The surface covered by this antibody Fv spanned loops, strands and helices on its target, a GIY-YIG nuclease family protein from Alteromonadaceae. Every structure and binding outcome described here came from computation, and nothing was measured.

Target sequence: MTTEKSASAWYLYMIENKYNHLYTGISTDWQRRFQEHSSDGKKTAKALKGKGPLQLLFCAQLEDHHFALQAEIWVKKQTRKTKLLLIAKQVEMPFKHTAIHSTKLKELTQGLL

Starting Fv: VH: EVQLQQSGPELVQPGASVKISCKTSGYSFSNFYIHWVKQSHGKSLEWIGGIYAKNDDASYKQSFKDKATLTVDKSSSTAYMELNSLTSEDSAVYYCATSLFDYWGQGTLVTVSA VL: DILLTQSPAILSVSPGERVSFSCRASQSIELVLHWFQQRINGSPRLLIEYAVLRLSGIPSRFSGSGSGTDFTLTINSVESEDIADYYCQQSSSLSTTFGSGTKLEIK

This is the structural model for those sequences.
Amino acid sequence: MTTEKSASAWYLYMIENKYNHLYTGISTDWQRRFQEHSSDGKKTAKALKGKGPLQLLFCAQLEDHHFALQAEIWVKKQTRKTKLLLIAKQVEMPFKHTAIHSTKLKELTQGLL
Amino acid sequence: EVQLQQSGPELVQPGASVKISCKTSGYSFSNFYIHWVKQSHGKSLEWIGGIYAKNDDASYKQSFKDKATLTVDKSSSTAYMELNSLTSEDSAVYYCATSLFDYWGQGTLVTVSA
Amino acid sequence: DILLTQSPAILSVSPGERVSFSCRASQSIELVLHWFQQRINGSPRLLIEYAVLRLSGIPSRFSGSGSGTDFTLTINSVESEDIADYYCQQSSSLSTTFGSGTKLEIK
């Protein structure tokens, strides 16, 4: 009997630090990951440590882990201008994706419960 | 919902200090950041500075570094701005706002009279 | 500091007219420009983020455009409740700044 685990959803996200630098990452749980980065603790990415407050500006679900990794590589190669255009919904990533509504991103950024 | 409630109007003498409060509700401290903004009568908005509650890290516009002091009391979810050595140039409405500027306090009128 | 210059200082229009507000930055701020409304005796209200993104609850008659150094806020059919001051704001640098403002009046 094969034990089949549900495939986890994979998300790509972009965070802005207090210096307006953009950080790109992927996760199966974008809310937990942002909270880890904002905690400024052991699980916070080195590039984000000590650089709060952080703003979650973009989050999108990719088809799977493989495409999330490809999307991360692609986004990290883009200019700051292109990343801002993605955030402003003026351009799209060349991968099938579903954006998380900006209202949810703002709620998490500001700590609304 | 998020609400920012500021302390009431202040009428003060030149040379005195004033401390304005901004009490927040509906907002957690995991990423709590408060901006302070000055608006003189009939003039534009001027950013004073902001404070990150997590580490009490305050940033100031250069022109306000010797005028304003920003603090936070985490236990009461209240941000404070103290203005020192008041002159007539400091008469204004002062606002607090959340990190994204999507929520603002009602403003605190400070009047410095001779 | 990045200077934001708004023009004109005052716009006088009749209800139903289309109106545009200009904001010019002293250096490129890409898309990191936001628009606010402030009614008399009120606090500023965020309308548009990143030059073009209208916030939830903002009427569809408001729209934003532009990038780099030149930005425009447009109201395609002015209503009496739109009487207010309008400000642009940039957050592309450590020190945020607000524009000089444009007052909207009804003739």

Residues are numbered sequentially along each chain. In the starting model, the light chain covered a helical patch at target Arg80, Leu84 and Leu85 and reached target Tyr19 and Asn20. The heavy chain lay across target Gly52 to Gln55 and Lys106 to Leu112. Each candidate was made from, and compared with, the best design so far, called the parent.

Heavy-chain Ser28Thr with light-chain Leu94Arg left predicted binding about the same. Threonine, like serine, hydrogen-bonded to the backbone of target Gly111. Arginine preserved the packing against target Tyr19 and added a hydrogen bond from its backbone to target Asn20, without a net benefit for the pair. Neither mutation was kept.

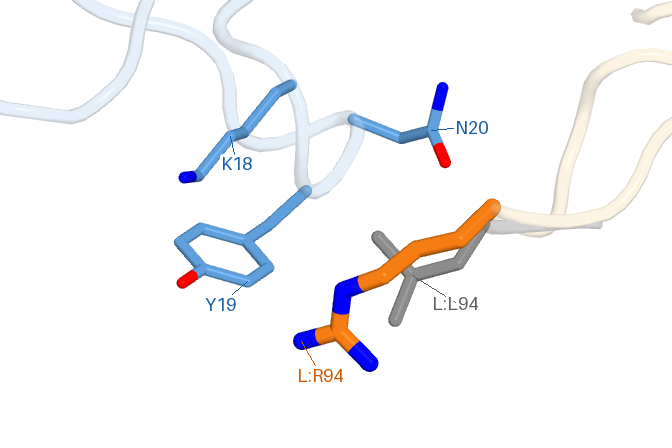
Light-chain Leu94Arg beside target Lys18, Tyr19 and Asn20, with the old side chain gray, the new one orange and target residues blue. The close-ups each come from a single predicted structure, whose polar contacts are dashed; the text counts only contacts that most of the models share.

Light-chain Val52Ala/Ser92Leu made little difference to the prediction. Alanine still reached target Gln90, while the new leucine only grazed target Asn20 and Arg80. Light-chain Val32 lost its contact with target Leu84. Side-chain size seemed to matter little at either mutated position, and the parent stayed.

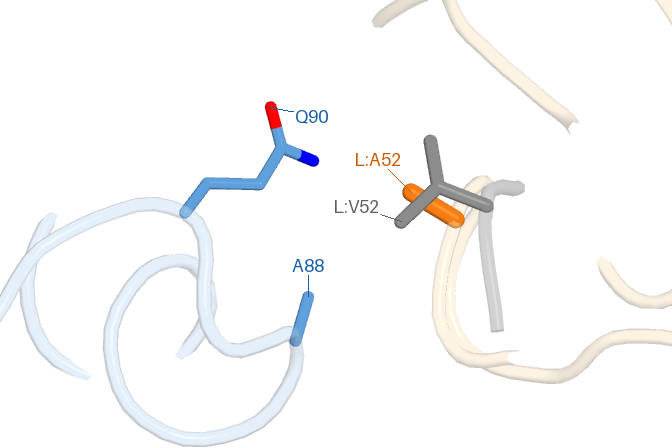
Light-chain Val52Ala near target Ala88 and Gln90.

Heavy-chain Lys54Val with light-chain Leu31Glu was predicted to weaken binding greatly. In the parent, the lysine hydrogen-bonded to the backbone of target Ser39, and the leucine rested against target Leu84 and Leu85. The candidate could not be placed reliably on the target. Pressing a carboxylate against two leucines was a plausible cause, though neither mutation was tested alone.

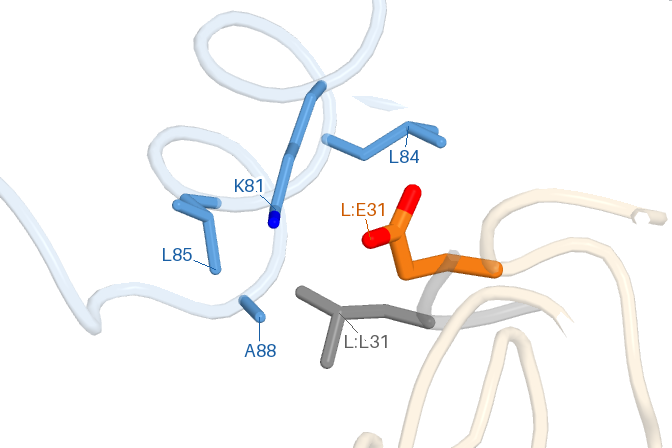
Light-chain Leu31Glu among target Lys81, Leu84, Leu85 and Ala88.

Light-chain Glu30Asn/Leu31Ser brought a large predicted loss. Glutamate had formed a salt bridge with target Arg80, which neutral asparagine cannot do, and serine offered little nonpolar surface for target Leu84 and Leu85. Either deficit could have mattered, but the modelled complex was too uncertain to reveal the new contacts.

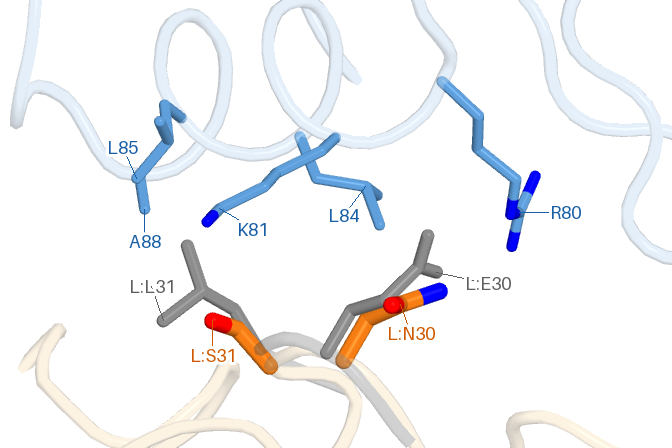
Light-chain Glu30Asn/Leu31Ser, overlaid on the parent's pose, near target Arg80, Leu84 and Leu85.

For heavy-chain Leu100Trp with light-chain Leu31Phe/Leu94Ser, the predicted loss was severe. Heavy-chain Leu100 had nestled among target Gln55, Lys106, Thr109 and Gln110. Aromatic rings there and at light-chain position 31 may have been too bulky, while serine may have given up the packing against target Tyr19. No dependable binding geometry emerged to separate these possibilities.

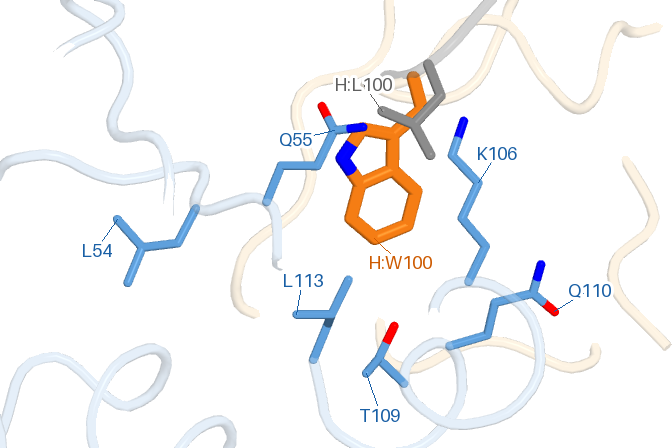
Heavy-chain Leu100Trp among target Gln55, Lys106, Thr109 and Gln110.

Heavy-chain Leu100Pro with light-chain Ser92Leu was predicted to weaken binding sharply. The candidate's placement was unreliable, but Ser92Leu had been tolerated in an earlier pair, so suspicion fell on proline. Its ring restricts the backbone and could have distorted CDR-H3 where leucine had met target Gln55 and Lys106.

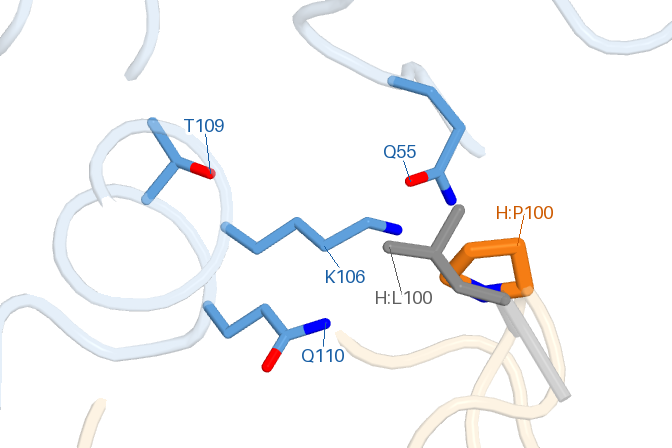
Heavy-chain Leu100Pro beside target Gln55, Lys106, Thr109 and Gln110.

With heavy-chain Lys54Leu/Tyr103Phe, predicted binding held steady. Leucine stayed against target Ser39 without lysine's hydrogen bond, and phenylalanine lost tyrosine's faint contacts with target Gln110 and Leu112. The lysine thus looked dispensable, pointing to light-chain Leu31Glu as the likelier cause of the earlier loss that included heavy-chain Lys54Val. The parent was unchanged.

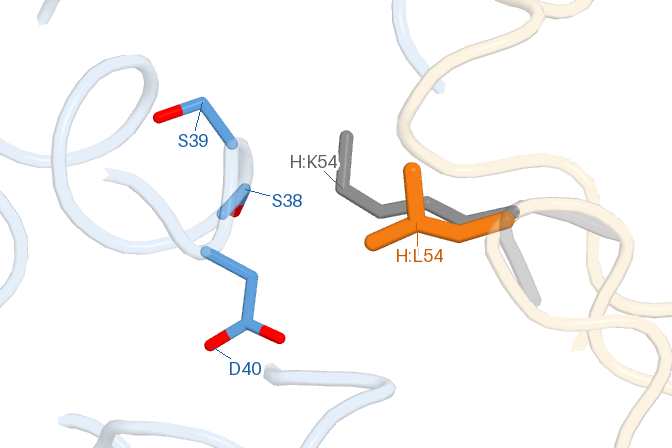
Heavy-chain Lys54Leu near target Ser38, Ser39 and Asp40.

Heavy-chain Ser30Trp/Asn31Asp produced a large predicted loss. Serine had only brushed target Ser38, whereas asparagine had hydrogen-bonded to the backbone of target Leu54 and Thr109. Aspartate lacks asparagine's side-chain hydrogen-bond donor, and tryptophan needs far more room than serine. Without a trustworthy complex, both remained possible explanations. The starting Fv was still the parent.

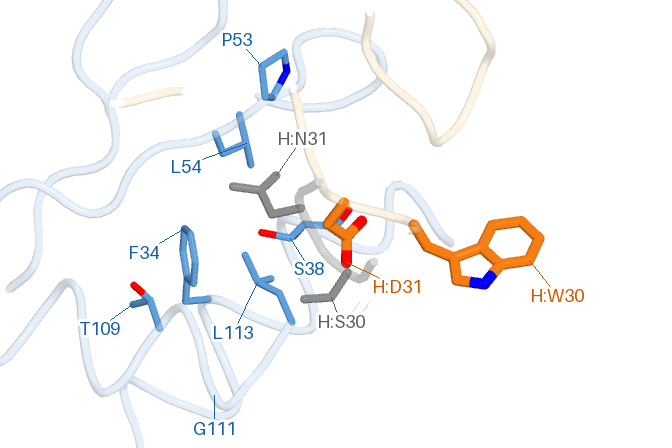
Heavy-chain Ser30Trp/Asn31Asp with target Phe34, Ser38, Leu54 and Thr109.

Heavy-chain Tyr33Lys with light-chain Ser93Thr/Leu94Arg gave a predicted gain and became the parent. Lysine took over tyrosine's packing against target Pro53, and threonine, like serine, hardly reached target Asn20. Arginine again contacted target Tyr19 and bonded through its backbone to Asn20, while heavy-chain Asn31 lost its bond to target Thr109. Because the same arginine contacts had appeared earlier without a gain, the contacts did not clearly explain this one.

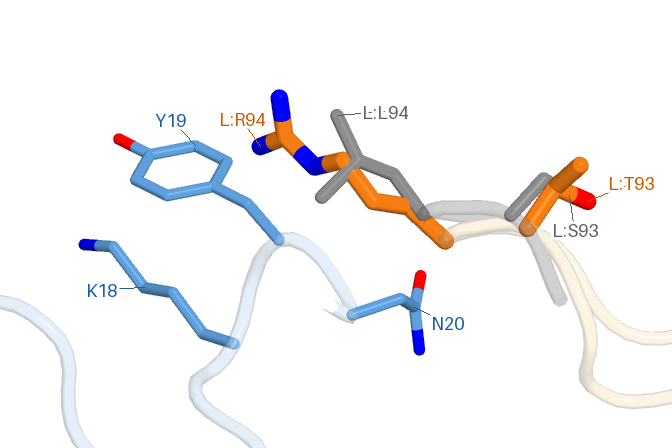
Light-chain Ser93Thr/Leu94Arg beside target Lys18, Tyr19 and Asn20.

Heavy-chain Tyr27Trp/Leu100Ile/Asp102Ser was predicted to bind about as well as the parent and was set aside. Isoleucine preserved the packing against target Gln55 and Lys106, suggesting that a similar aliphatic side chain could stand in for leucine. Serine lost aspartate's hydrogen bond to target Gln110, while tryptophan settled against that residue, perhaps compensating.

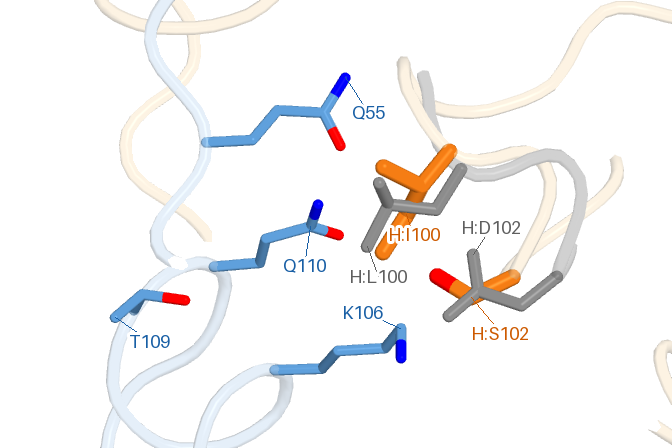
Heavy-chain Leu100Ile/Asp102Ser near target Gln55, Lys106, Thr109 and Gln110.

Heavy-chain Tyr27Arg with light-chain Leu31Ile was predicted to strengthen binding, and both mutations were carried forward. Arginine only skimmed target Gly111 and Leu112, and isoleucine met target Leu84 and Leu85 as leucine had. Light-chain Arg94 now lay near target Lys18, normally an unfavorable pairing of like charges. Isoleucine's branching may have fitted the hydrophobic patch better, but the contacts offered no clear explanation.

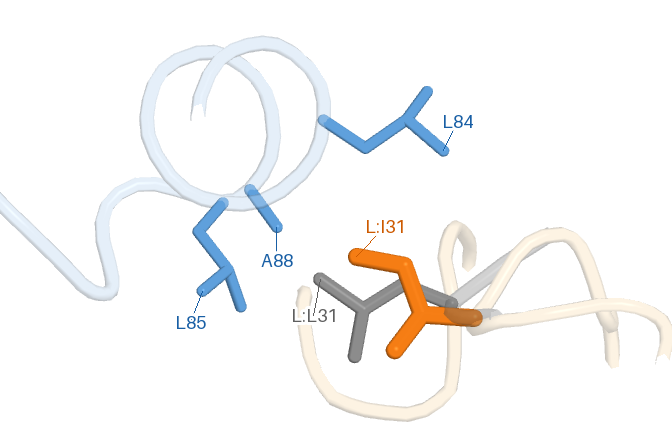
Light-chain Leu31Ile beside target Leu84, Leu85 and Ala88.

Heavy-chain Asp102Asn with light-chain Ile31Pro/Ser91Asp led to a steep predicted loss. Asparagine kept the hydrogen bond to target Gln110. Proline, however, reached target Leu84 but not Leu85, and the new aspartate lost the bond that serine's backbone had made to target Asn20. Heavy-chain contacts with target Pro53 and Ser39 also disappeared, as did the salt bridge from heavy-chain Asp57 to target Lys18, suggesting that the disturbance spread across the interface.

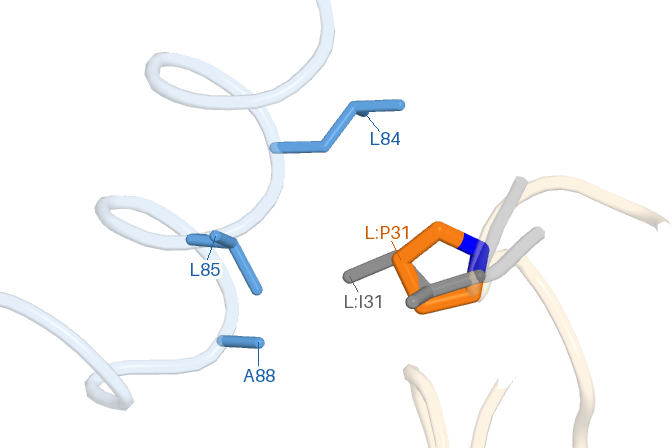
Light-chain Ile31Pro near target Leu84, Leu85 and Ala88.

Heavy-chain Ser99Arg/Leu100Met yielded no appreciable predicted change and was not retained. Where serine had made only glancing contact, arginine lay along target Pro53, Leu54 and Gln55 and hydrogen-bonded to the backbone of Pro53 and Leu54. Methionine held target Gln55 and Lys106 but released Thr109 and Gln110, and heavy-chain Thr98 lost its bond to target Gln110. These gains and losses may have cancelled.

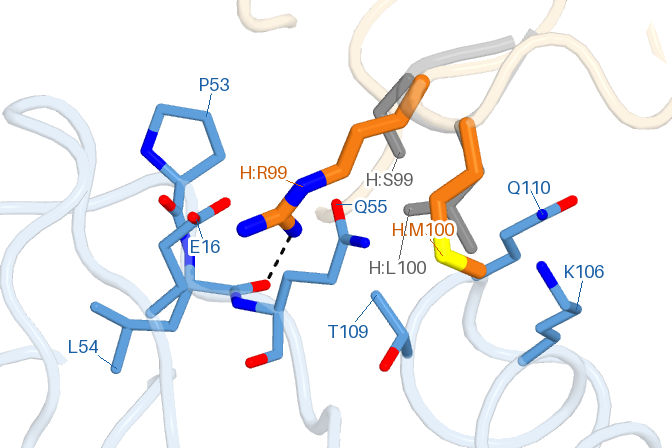
Heavy-chain Ser99Arg/Leu100Met with target Pro53, Leu54, Gln55 and Lys106.

Heavy-chain Arg27Tyr/Ser99Gln brought a predicted gain, making this candidate the parent. Glutamine rested against target Pro53 and hydrogen-bonded to target Gln55 and the Leu54 backbone, a setting suited to an amide that can both donate and accept. The restored tyrosine met target Thr109, heavy-chain Ser28 formed a backbone bond with Thr109, and heavy-chain Phe32 reached target Phe34, although some CDR-H3 contact with target Gln110 was lost. Either mutation, or both, could have driven the gain.

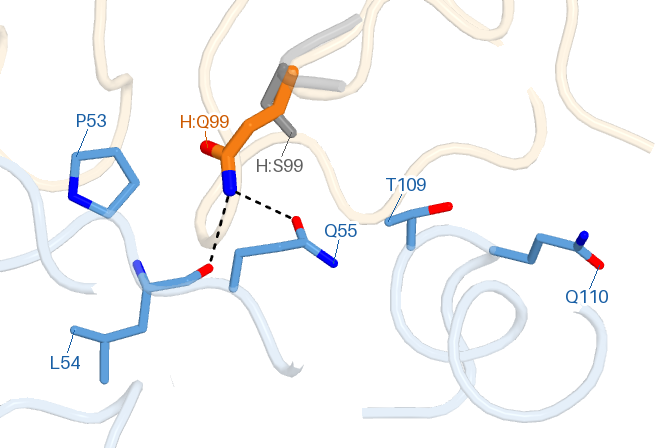
Heavy-chain Ser99Gln beside target Pro53, Leu54 and Gln55.

Heavy-chain Gln99Pro with light-chain Val52Ala was predicted to weaken binding greatly. Proline lost glutamine's hydrogen bonds and its packing against target Pro53, and CDR-H1 contacts with target Thr109 fell away. Alanine only grazed target Gln90. Since Val52Ala had been tolerated in an earlier background, proline was the likelier cause, through lost bonds or a strained loop.

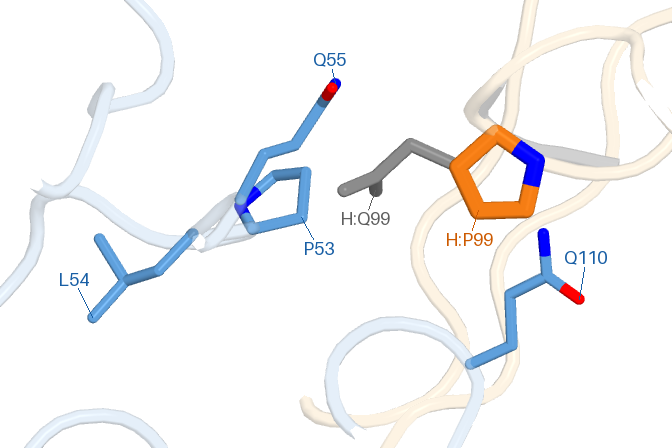
Heavy-chain Gln99Pro near target Pro53, Leu54, Gln55 and Gln110.

After heavy-chain Gly26Ser with light-chain Glu30Asp, predicted binding was essentially level, and the parent stayed. The shorter aspartate no longer packed against target Arg80 but retained the salt bridge and the contact with target Leu84, suggesting that charge mattered more than length. Serine added a backbone-to-backbone bond with target Gly111, while heavy-chain Val2 lost touch with target Gln110.

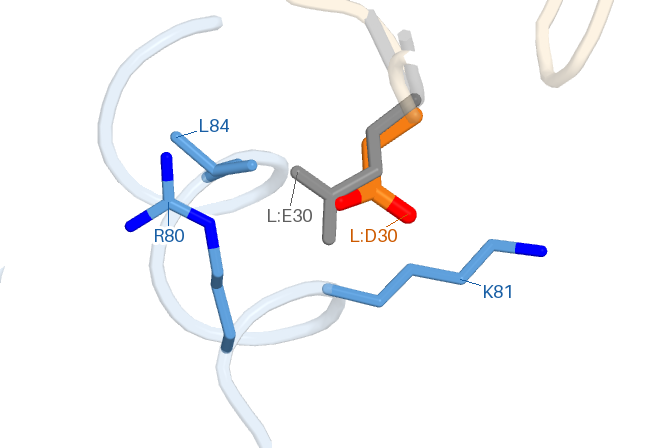
Light-chain Glu30Asp beside target Arg80, Lys81 and Leu84.

Heavy-chain Ser28Arg with light-chain Val52Pro/Thr93Ile roughly matched the parent in predicted binding and was not adopted. Arginine traded serine's contacts at target Thr109 for target Gln35 and Gln110 to Leu112. Proline touched target Ala88 as well as Gln90, and isoleucine lay against target Lys18 and Tyr19, its backbone bonding to Asn20. Heavy-chain contacts were lost elsewhere, including at target Leu108, so the interface seemed rearranged to no net advantage.

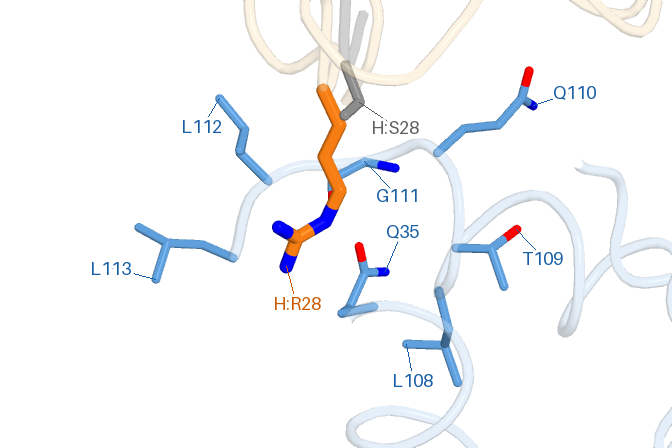
Heavy-chain Ser28Arg with target Gln35, Thr109, Gln110, Gly111 and Leu112.

The best design overall carried heavy-chain Tyr33Lys/Ser99Gln and light-chain Leu31Ile/Ser93Thr/Leu94Arg, with heavy-chain position 27 back at its original tyrosine. It showed a large predicted gain over the starting Fv, and its interface was modelled with confidence.

Final Fv: VH: EVQLQQSGPELVQPGASVKISCKTSGYSFSNFKIHWVKQSHGKSLEWIGGIYAKNDDASYKQSFKDKATLTVDKSSSTAYMELNSLTSEDSAVYYCATQLFDYWGQGTLVTVSA VL: DILLTQSPAILSVSPGERVSFSCRASQSIEIVLHWFQQRINGSPRLLIEYAVLRLSGIPSRFSGSGSGTDFTLTINSVESEDIADYYCQQSSTRSTTFGSGTKLEIK

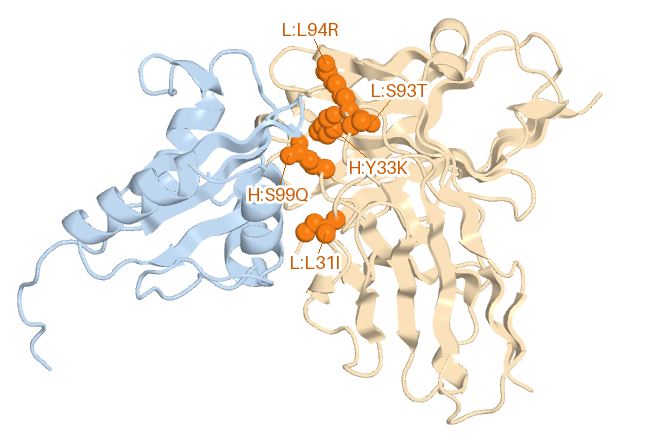
The whole final complex, with the target pale blue, the Fv pale orange and side chains that differ from the start as orange spheres.

On the light chain, the predictions favored a medium-sized aliphatic residue at position 31 against target Leu84 and Leu85, beside an acid at position 30 for target Arg80. On the heavy chain, they favored glutamine at position 99 for target Pro53 to Gln55, and leucine, isoleucine or methionine at position 100 against target Gln55 and Lys106. CDR-H1 supported these contacts, with Tyr27 at target Thr109 and Lys33 at target Pro53. Salt bridges from heavy-chain Asp57 to target Lys18 and from light-chain Glu49 to target Lys106 were present but never probed. Heavy-chain position 28 and light-chain position 52 accepted varied side chains.

Because mutations always came in groups, these preferences remained inferences. The predictions argued against charged, small polar or aromatic residues at light-chain position 31, tryptophan at heavy-chain position 100, and the heavy-chain Ser30Trp/Asn31Asp pair. They also disfavored proline at light-chain position 31 and heavy-chain positions 99 and 100, where it accompanied a large predicted loss each time.